# Side-chain swaps in a minibinder for a YokE-like PH domain

The target is a YokE-like PH domain-containing protein from Spirochaetota.

Target sequence: MFYSDTLPEKIIAKLKEKGIYNDNDRIVAFYDDTMFLTGNKGIVCTQDSLYIYTATNVNKIPLVDVKDILFREIDKEKYIYKMIVVNKKNEELNITPGSIPNDEMHLLVDVINLFRKK

Starting binder: MSESARALLEPLEEVRKGKVASVELKADGNNFYVTIRYKDGSEQTFEVPIDKDDKEEARKIAVEILAEFLKEAQ

This is the structural model for those sequences.
């Protein structure tokens, strides 16, 4: 589920608590990886950073360190795809959300790439 | 242009009119869903079947809907 600029106040408060969002940030894309849309885990892309977070952990990747973001085919027959961040040292990190449909994951990858390549 | 891609032009035009407060994109393997909330508080959801043979074209337009919304100045 993608959001841009307008998120529920409860979600904004949670992101601020985790140190992901402040008043100077712009949300380019937000994916809530929770069943009941609690916002306890997911992916946030701001104007300058990509965050992959859980209830207990936040992984921040500055967009300037990103070489590419891939919608990678693992098994075409089983429709298994992964979302992969490649950094400028060519190291790969699998950031696939746990419950994202493949077509929504493809949209998420494309939106982030469109924005970061401006 | 595929039928799915053509159907997505309607929400794209709504965003281009500048009356949109938020955009939500979803996809579930069978459909694209575009939910537009207008500045007056009303809401509309566009449910667009994914054509298996032409989903790439439709996906690009769905991405363009959000891109166009983000270009509206902040």
């Amino acid at each position: 589920m993608f959001y841009s600029d307008t998120l529920p106040e409860k979600i904004i408060a949670k992101l601020k608590e985790k140190g992901i969002y402040n008043d100077n940030d712009r949300i380019v894309a937000f994916y809530d990886d929770t069943m009941f849309l609690t916002g306890n885990k997911g992916i946030v892309c701001t104007q300058d950073s990509l965050y992959i977070y859980t209830a207990t952990n936040v992984n921040k990747i500055p967009l300037v360190d990103v070489k590419d973001i891939l919608f990678r085919e693992i098994d075409k027959e089983k429709y298994i795809y992964k979302m992969i961040v490649v950094n400028k040292k060519n190291e790969e990190l699998n950031i696939t959300p746990g419950s994202i449909p493949n077509d929504e994951m493809h949209l998420l990858v494309d939106v982030i790439n469109l924005f970061r390549k401006k | 242009m595929s039928e799915s891609a053509r159907a997505l032009l309607e929400p794209l035009e709504e965003v281009r009119k500048g009356k949109v407060a938020s955009v939500e994109l979803k996809a579930d393997g069978n459909n694209f869903y575009v939910t537009i909330r207008y500045k007056d508080g009303s809401e509309q959801t566009f449910e667009v079947p994914i054509d298996k043979d032409d989903k790439e074209e439709a996906r690009k337009i769905a991405v363009e809907i959000l891109a166009e919304f983000l270009k509206e100045a902040q």

Every structure and binding verdict here comes from computation, not measurement.

1. Q: What does F32Q/Q74Y do to the binder's affinity for the target? A: It lowers predicted affinity. In the parent, the best design so far, F32 rests on target L107 and Q74 grazes target R26. The mutant has no reliable docked model, and neither swap can be singled out.

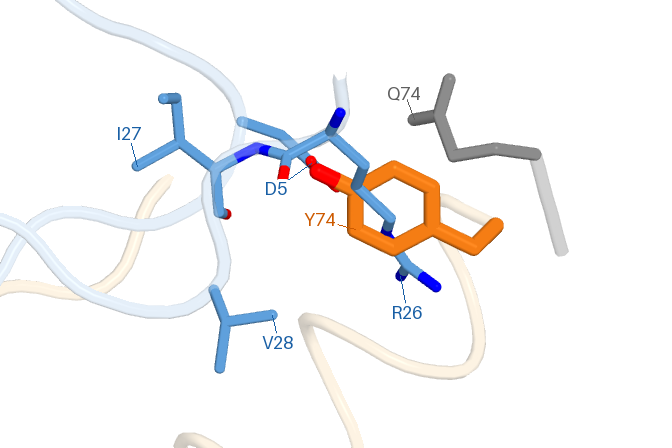
Q74Y near target D5, R26 and V28, with the old side chain gray, the new one orange and target residues blue. Throughout, dashed lines are the polar contacts of just the one model drawn; some don't hold up in repeat predictions, and the text doesn't count them.

2. Q: Is L25R/L66K better, worse or the same as the parent? A: Far worse, by prediction. The parent's L66, on helix 2, sits against target V111, while L25, on strand 1, skims target M1, F2 and E104. Two positive charges may be hard to accommodate in these largely nonpolar surroundings.

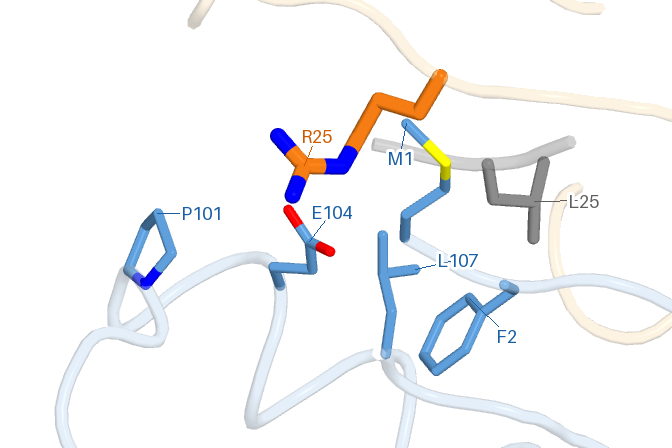
L25R beside target M1, F2 and E104.

3. Q: What does A27G/L70A do to the interaction? A: It loosens the modelled interaction. The parent's A27 touches target D103, and L70 has a backbone hydrogen bond with target R26. Both swaps trim side chains, but the mutant's placement is too uncertain to show what is lost.

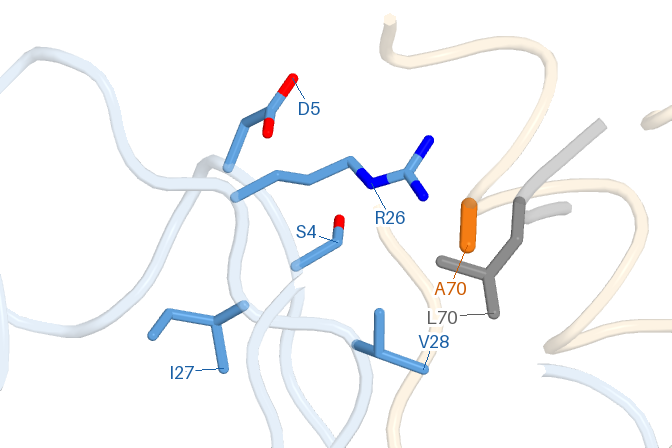
L70A near target D5, R26 and V28.

4. Q: Would L25R/F32M bind better or worse than the parent? A: Far worse in the prediction, with no dependable pose. Methionine replaces the ring lying on target L107. Both mutants carrying L25R fall steeply, which casts suspicion on arginine near target F2 without isolating it.

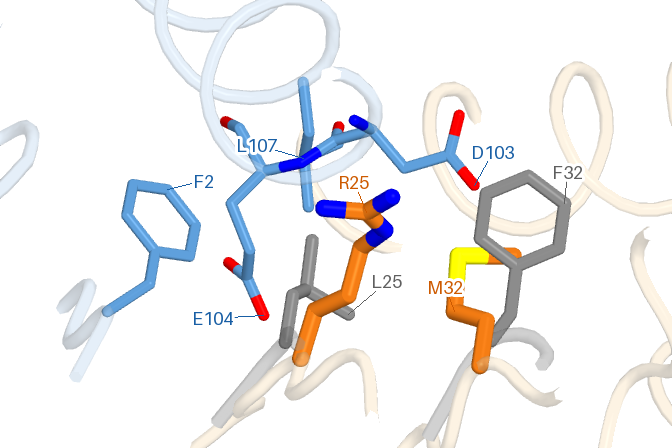
L25R and F32M among target F2, D103, E104 and L107.

5. Q: Would E24M/F32A be expected to raise or lower binding? A: Lower it, most likely. In the parent, E24 meets target M1 and F32 covers target L107. Alanine offers that leucine much less surface, though without a trustworthy model the cause stays open.

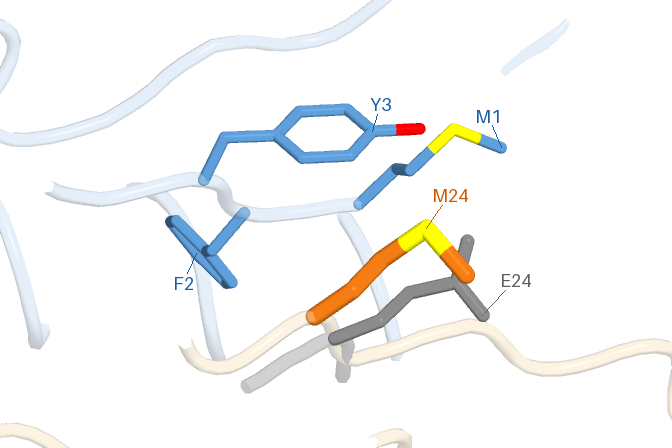
E24M beside target M1, F2 and Y3.

6. Q: Does A27K/E64K disrupt association with the target? A: Yes, predicted association suffers badly. The parent's A27 lies against target D103, and E64 has no lasting contact. Lysine might seem a natural partner for that aspartate, yet no convincing complex emerges, and the contacts do not say why.

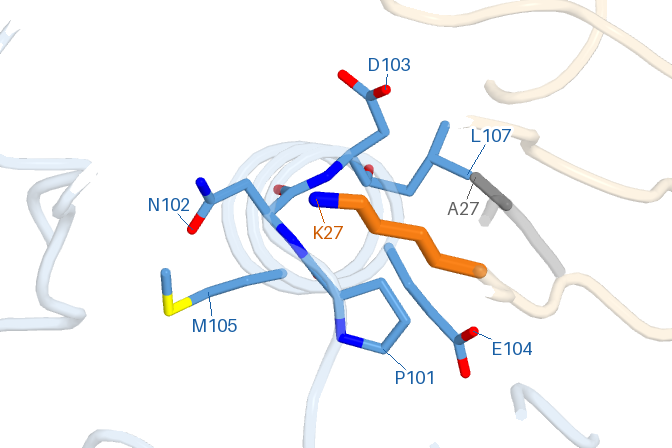
A27K near target D103, E104 and L107.

7. Q: What does A27M/F69V do to affinity? A: Computed affinity drops. The binder gains a longer side chain by target D103 and loses a ring that only brushes target S4. The mutant cannot be placed reliably, and either swap could be responsible.

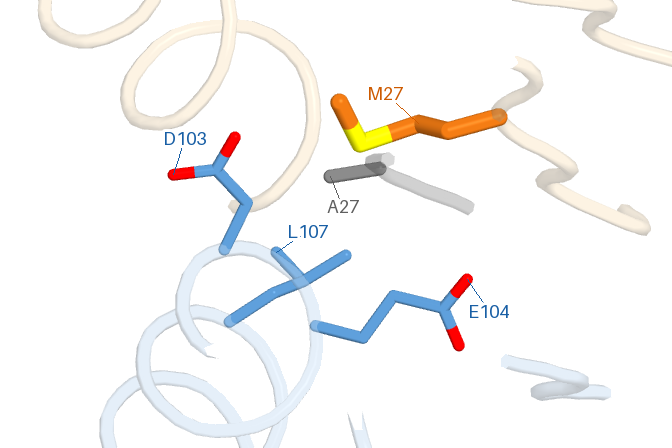
A27M beside target D103, E104 and L107.

8. Q: Is R59E/L70A better, worse or the same as the parent? A: It is predicted to be far worse. The parent's R59 forms a salt bridge with target D110, hydrogen-bonds to target H106 and leans on target L107. Glutamate plausibly repels D110, although the pose is unresolved and L70A may contribute.

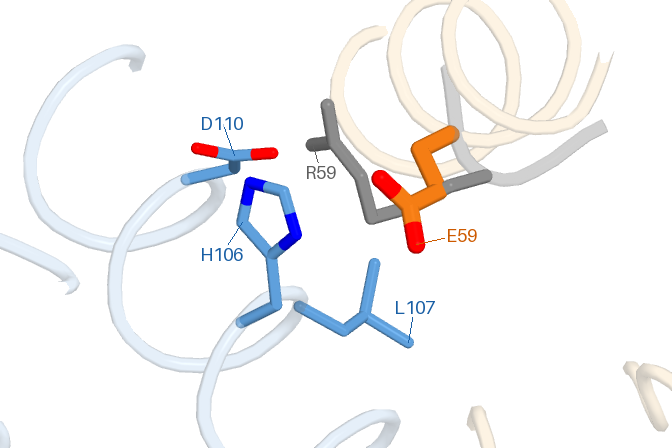
R59E facing target H106, L107 and D110.

9. Q: What does F32H/L70Y do to the interaction? A: It greatly tightens the predicted interaction, and this mutant becomes the parent. Where L70 had a backbone hydrogen bond with target R26, Y70 nestles against target L114, F115 and K118, a patch that should suit an aromatic ring. H32 only skims target D103 and L107. The binder also shifts: A27 leaves target D103, L25 pairs backbones with target S4, and K26 meets target Y3. The two swaps share the credit.

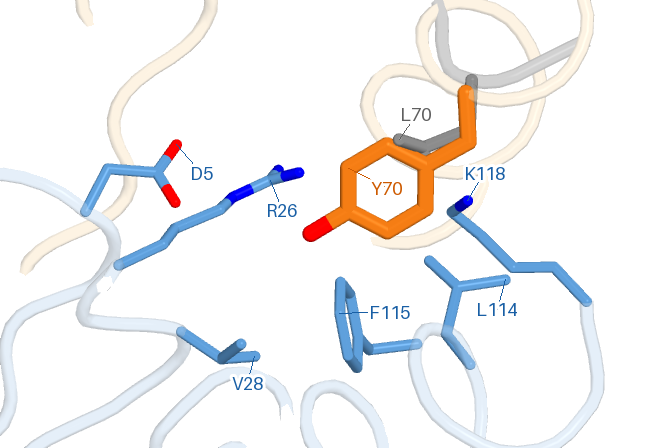
L70Y with target R26, L114, F115 and K118.

10. Q: Would E24T/R59M bind better or worse than the parent? A: Worse, according to the model. T24 gives up the hydrogen bond that E24 makes to target T6. M59 still touches target L107 but loses target H106 and the salt bridge to D110, suggesting that nonpolar bulk does only part of arginine's job.

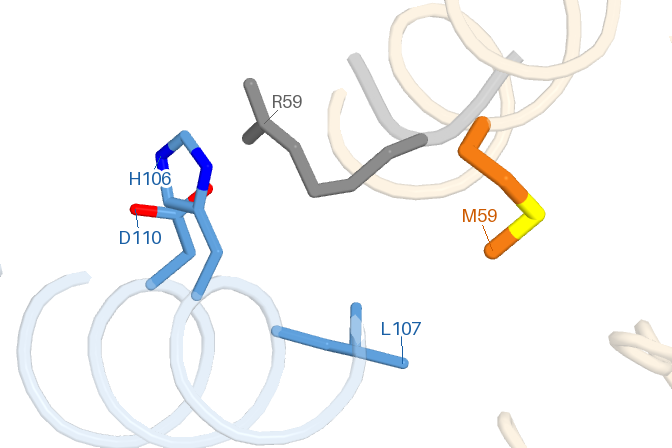
R59M facing target H106, L107 and D110.

11. Q: Would R59A/Y70N be expected to raise or lower binding? A: Most likely lower it, and sharply. The swaps remove the charge paired with target D110 and the ring against target L114, F115 and K118. No credible pose remains, perhaps because helix 2 loses two anchors at once.

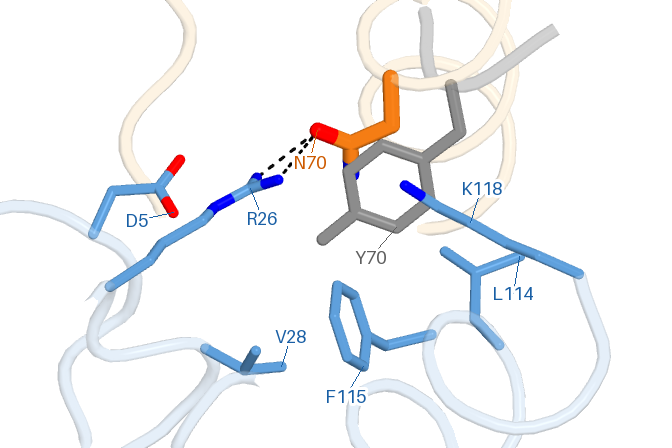
Y70N near target L114, F115 and K118.

12. Q: Does S22R/E24S disrupt association? A: No, predicted association improves greatly, and both swaps are kept. S22 had no steady partner, whereas R22 forms a salt bridge with target D5. S24 retains the hydrogen bond to target T6 and adds one to D5. Adding a positive charge and removing a negative one plausibly suits this aspartate. Binder L25 also settles onto target F2, while binder L66 leaves target L114.

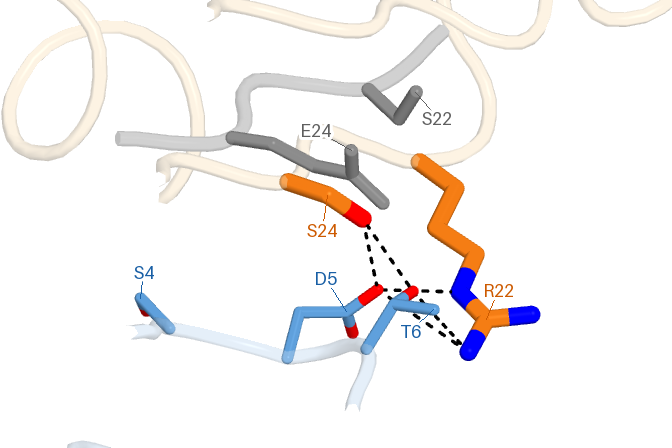
S22R and E24S alongside target S4, D5 and T6.

13. Q: What does D28Y/V63M do to affinity? A: It cuts predicted affinity steeply. Loop residue D28 rests on target M1, but Y28 finds no stable partner, and binder L25 and K26 lose their grip on target F2 and M1, respectively. M63 keeps target D110 and adds V111, apparently too little to offset the losses along the strand.

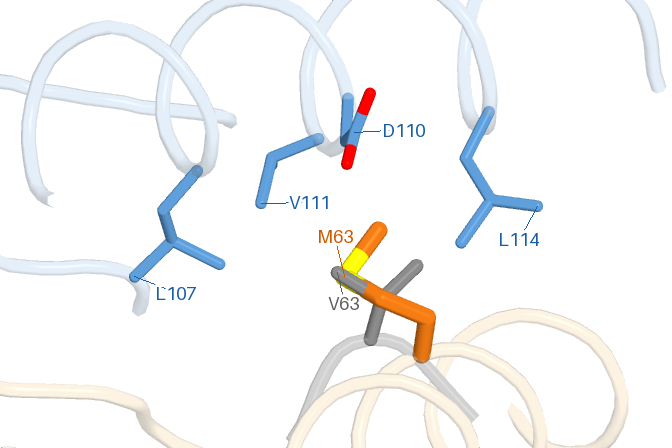
V63M among target L107, D110, V111 and L114.

14. Q: Is A27L/R59K better, worse or the same as the parent? A: Worse, as computed. L27 keeps target F2 and reaches target E104 and L107, while K59 preserves arginine's contacts, including the salt bridge. Binder V63 slips off target D110, but the contacts do not clearly explain the decline.

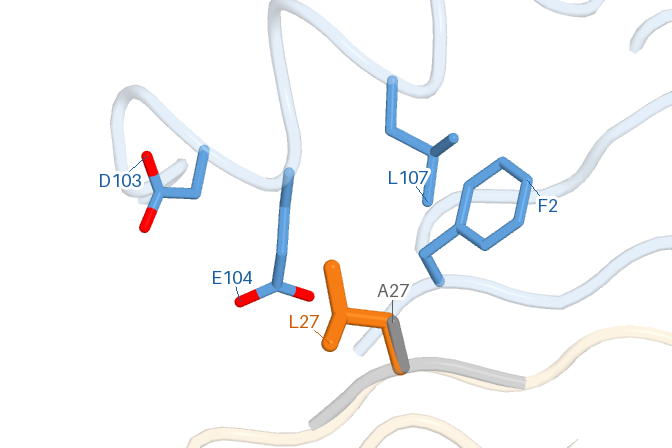
A27L among target F2, D103, E104 and L107.

15. Q: What does S24A/A67E do to the interaction? A: It loosens the modelled interaction severely. Alanine lacks the hydroxyl that bonds to target D5 and T6, and E67 puts a charge against nonpolar target L114. The binder moves, losing the R22 salt bridge to target D5 and the L25 backbone pairing with target S4. Serine may help hold the strand in register.

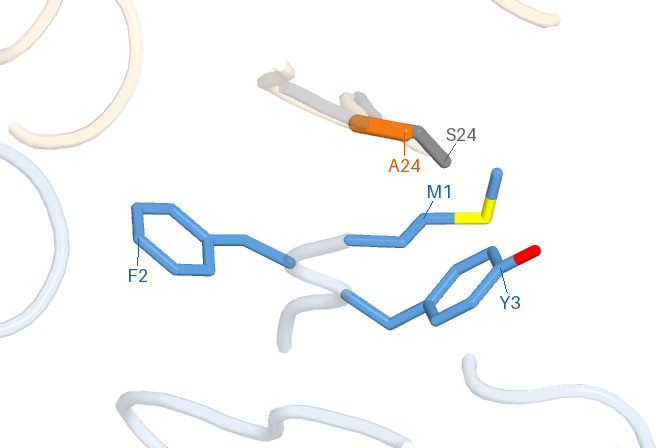
S24A near target M1, F2 and Y3.

16. Q: Would S24F/R59T bind better or worse than the parent? A: Much worse, by prediction, with no settled binding mode. Phenylalanine cannot reproduce serine's hydrogen bonds to target D5 and T6, and threonine cannot form a salt bridge with target D110. Both the strand and the helix probably suffer.

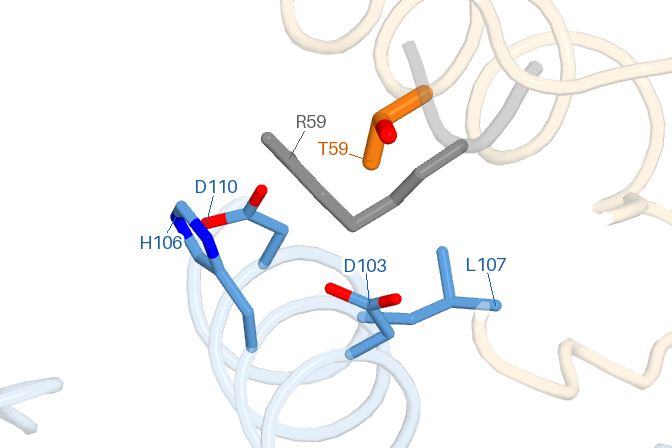
R59T facing target H106, L107 and D110.

17. Q: Would R22K/A67E be expected to raise or lower binding? A: Probably lower it. K22 keeps the salt bridge to target D5 and adds a hydrogen bond to target T6. E67 again sits on target L114, and binder Y70 loses target K118. Glutamate against leucine looks the likelier culprit, though it is not tested alone.

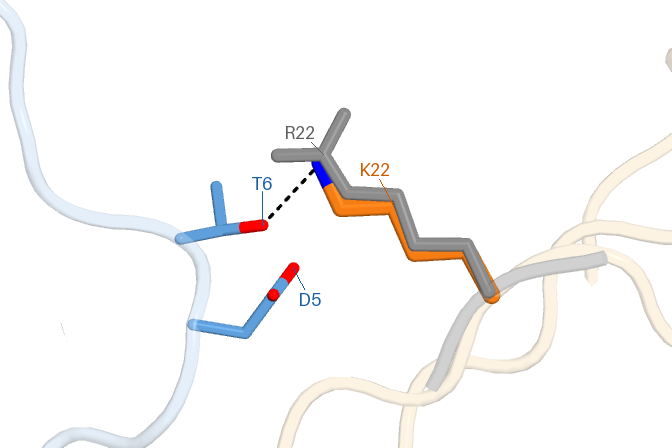
R22K beside target D5 and T6.

18. Q: Does G29K/H32Y disrupt association? A: No, predicted association is about the same, and the parent stays. Before and after, binder positions 29 and 32 merely graze target E104 and L107, respectively, which may explain the tolerance. Binder S24 trades its hydrogen bonds with target D5 and T6 for one to the backbone of target S4.

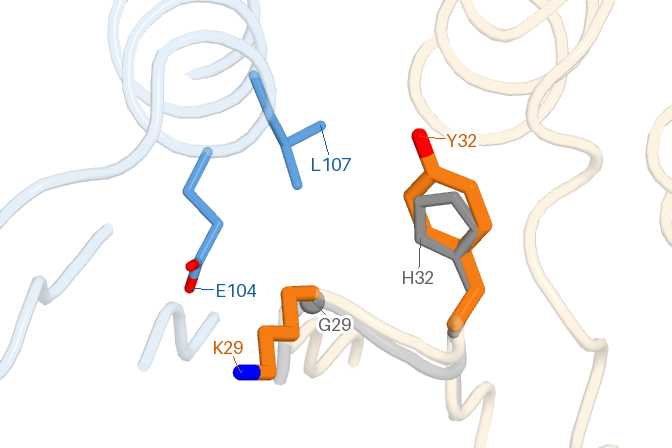
G29K and H32Y near target E104 and L107.

19. Q: What does A27M/A73E do to affinity? A: It raises predicted affinity, and both swaps are kept. M27 retains alanine's backbone pairing and contact with target F2 while extending to target D103, E104 and L107. E73 forms a salt bridge with target R26, where alanine had no steady contact. A27M also appeared in the weaker mutant 7, so the accompanying swap or the changed parent probably matters.

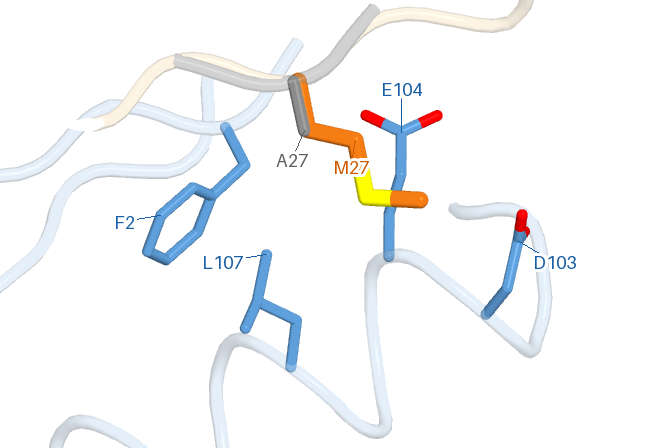
A27M among target F2, D103, E104 and L107.

The best design carries S22R/E24S/A27M/F32H/L70Y/A73E and is predicted to bind far better than the start, with a confidently modelled interface.

Final binder: MSESARALLEPLEEVRKGKVARVSLKMDGNNHYVTIRYKDGSEQTFEVPIDKDDKEEARKIAVEILAEFYKEEQ

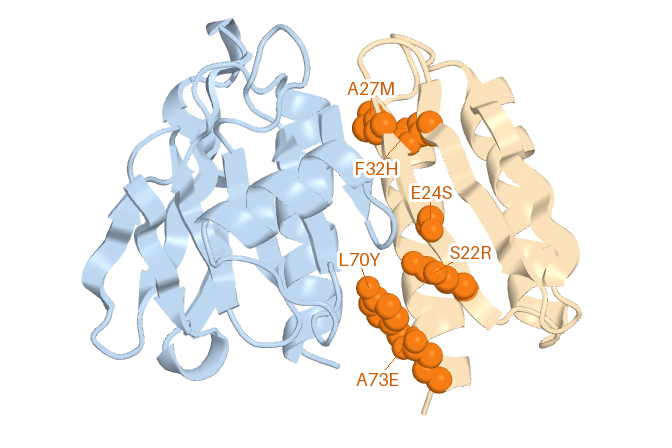
The final complex, with the target pale blue, the binder pale orange and side chains that differ from the start as orange spheres.

The predictions favor a binder that holds this target in two places. Along strand 1, binder residues 25 and 27 pair backbones with target S4 and F2. The favored side chains are a positive one at 22 for target D5, a small hydrogen-bonding one at 24 for target D5 and T6, leucine at 25, and a flexible methionine at 27 that reaches the target's helix.

Along helix 2, the models favor arginine at 59 for target H106 and D110, nonpolar residues at 66 and 67 for target V111 and L114, tyrosine at 70 for target L114, F115 and K118, and glutamate at 73 for target R26. They disfavor charges at binder positions 25, 66 and 67, and every tested replacement of R59 or S24. Because the swaps all come in pairs, each single-position preference remains an inference.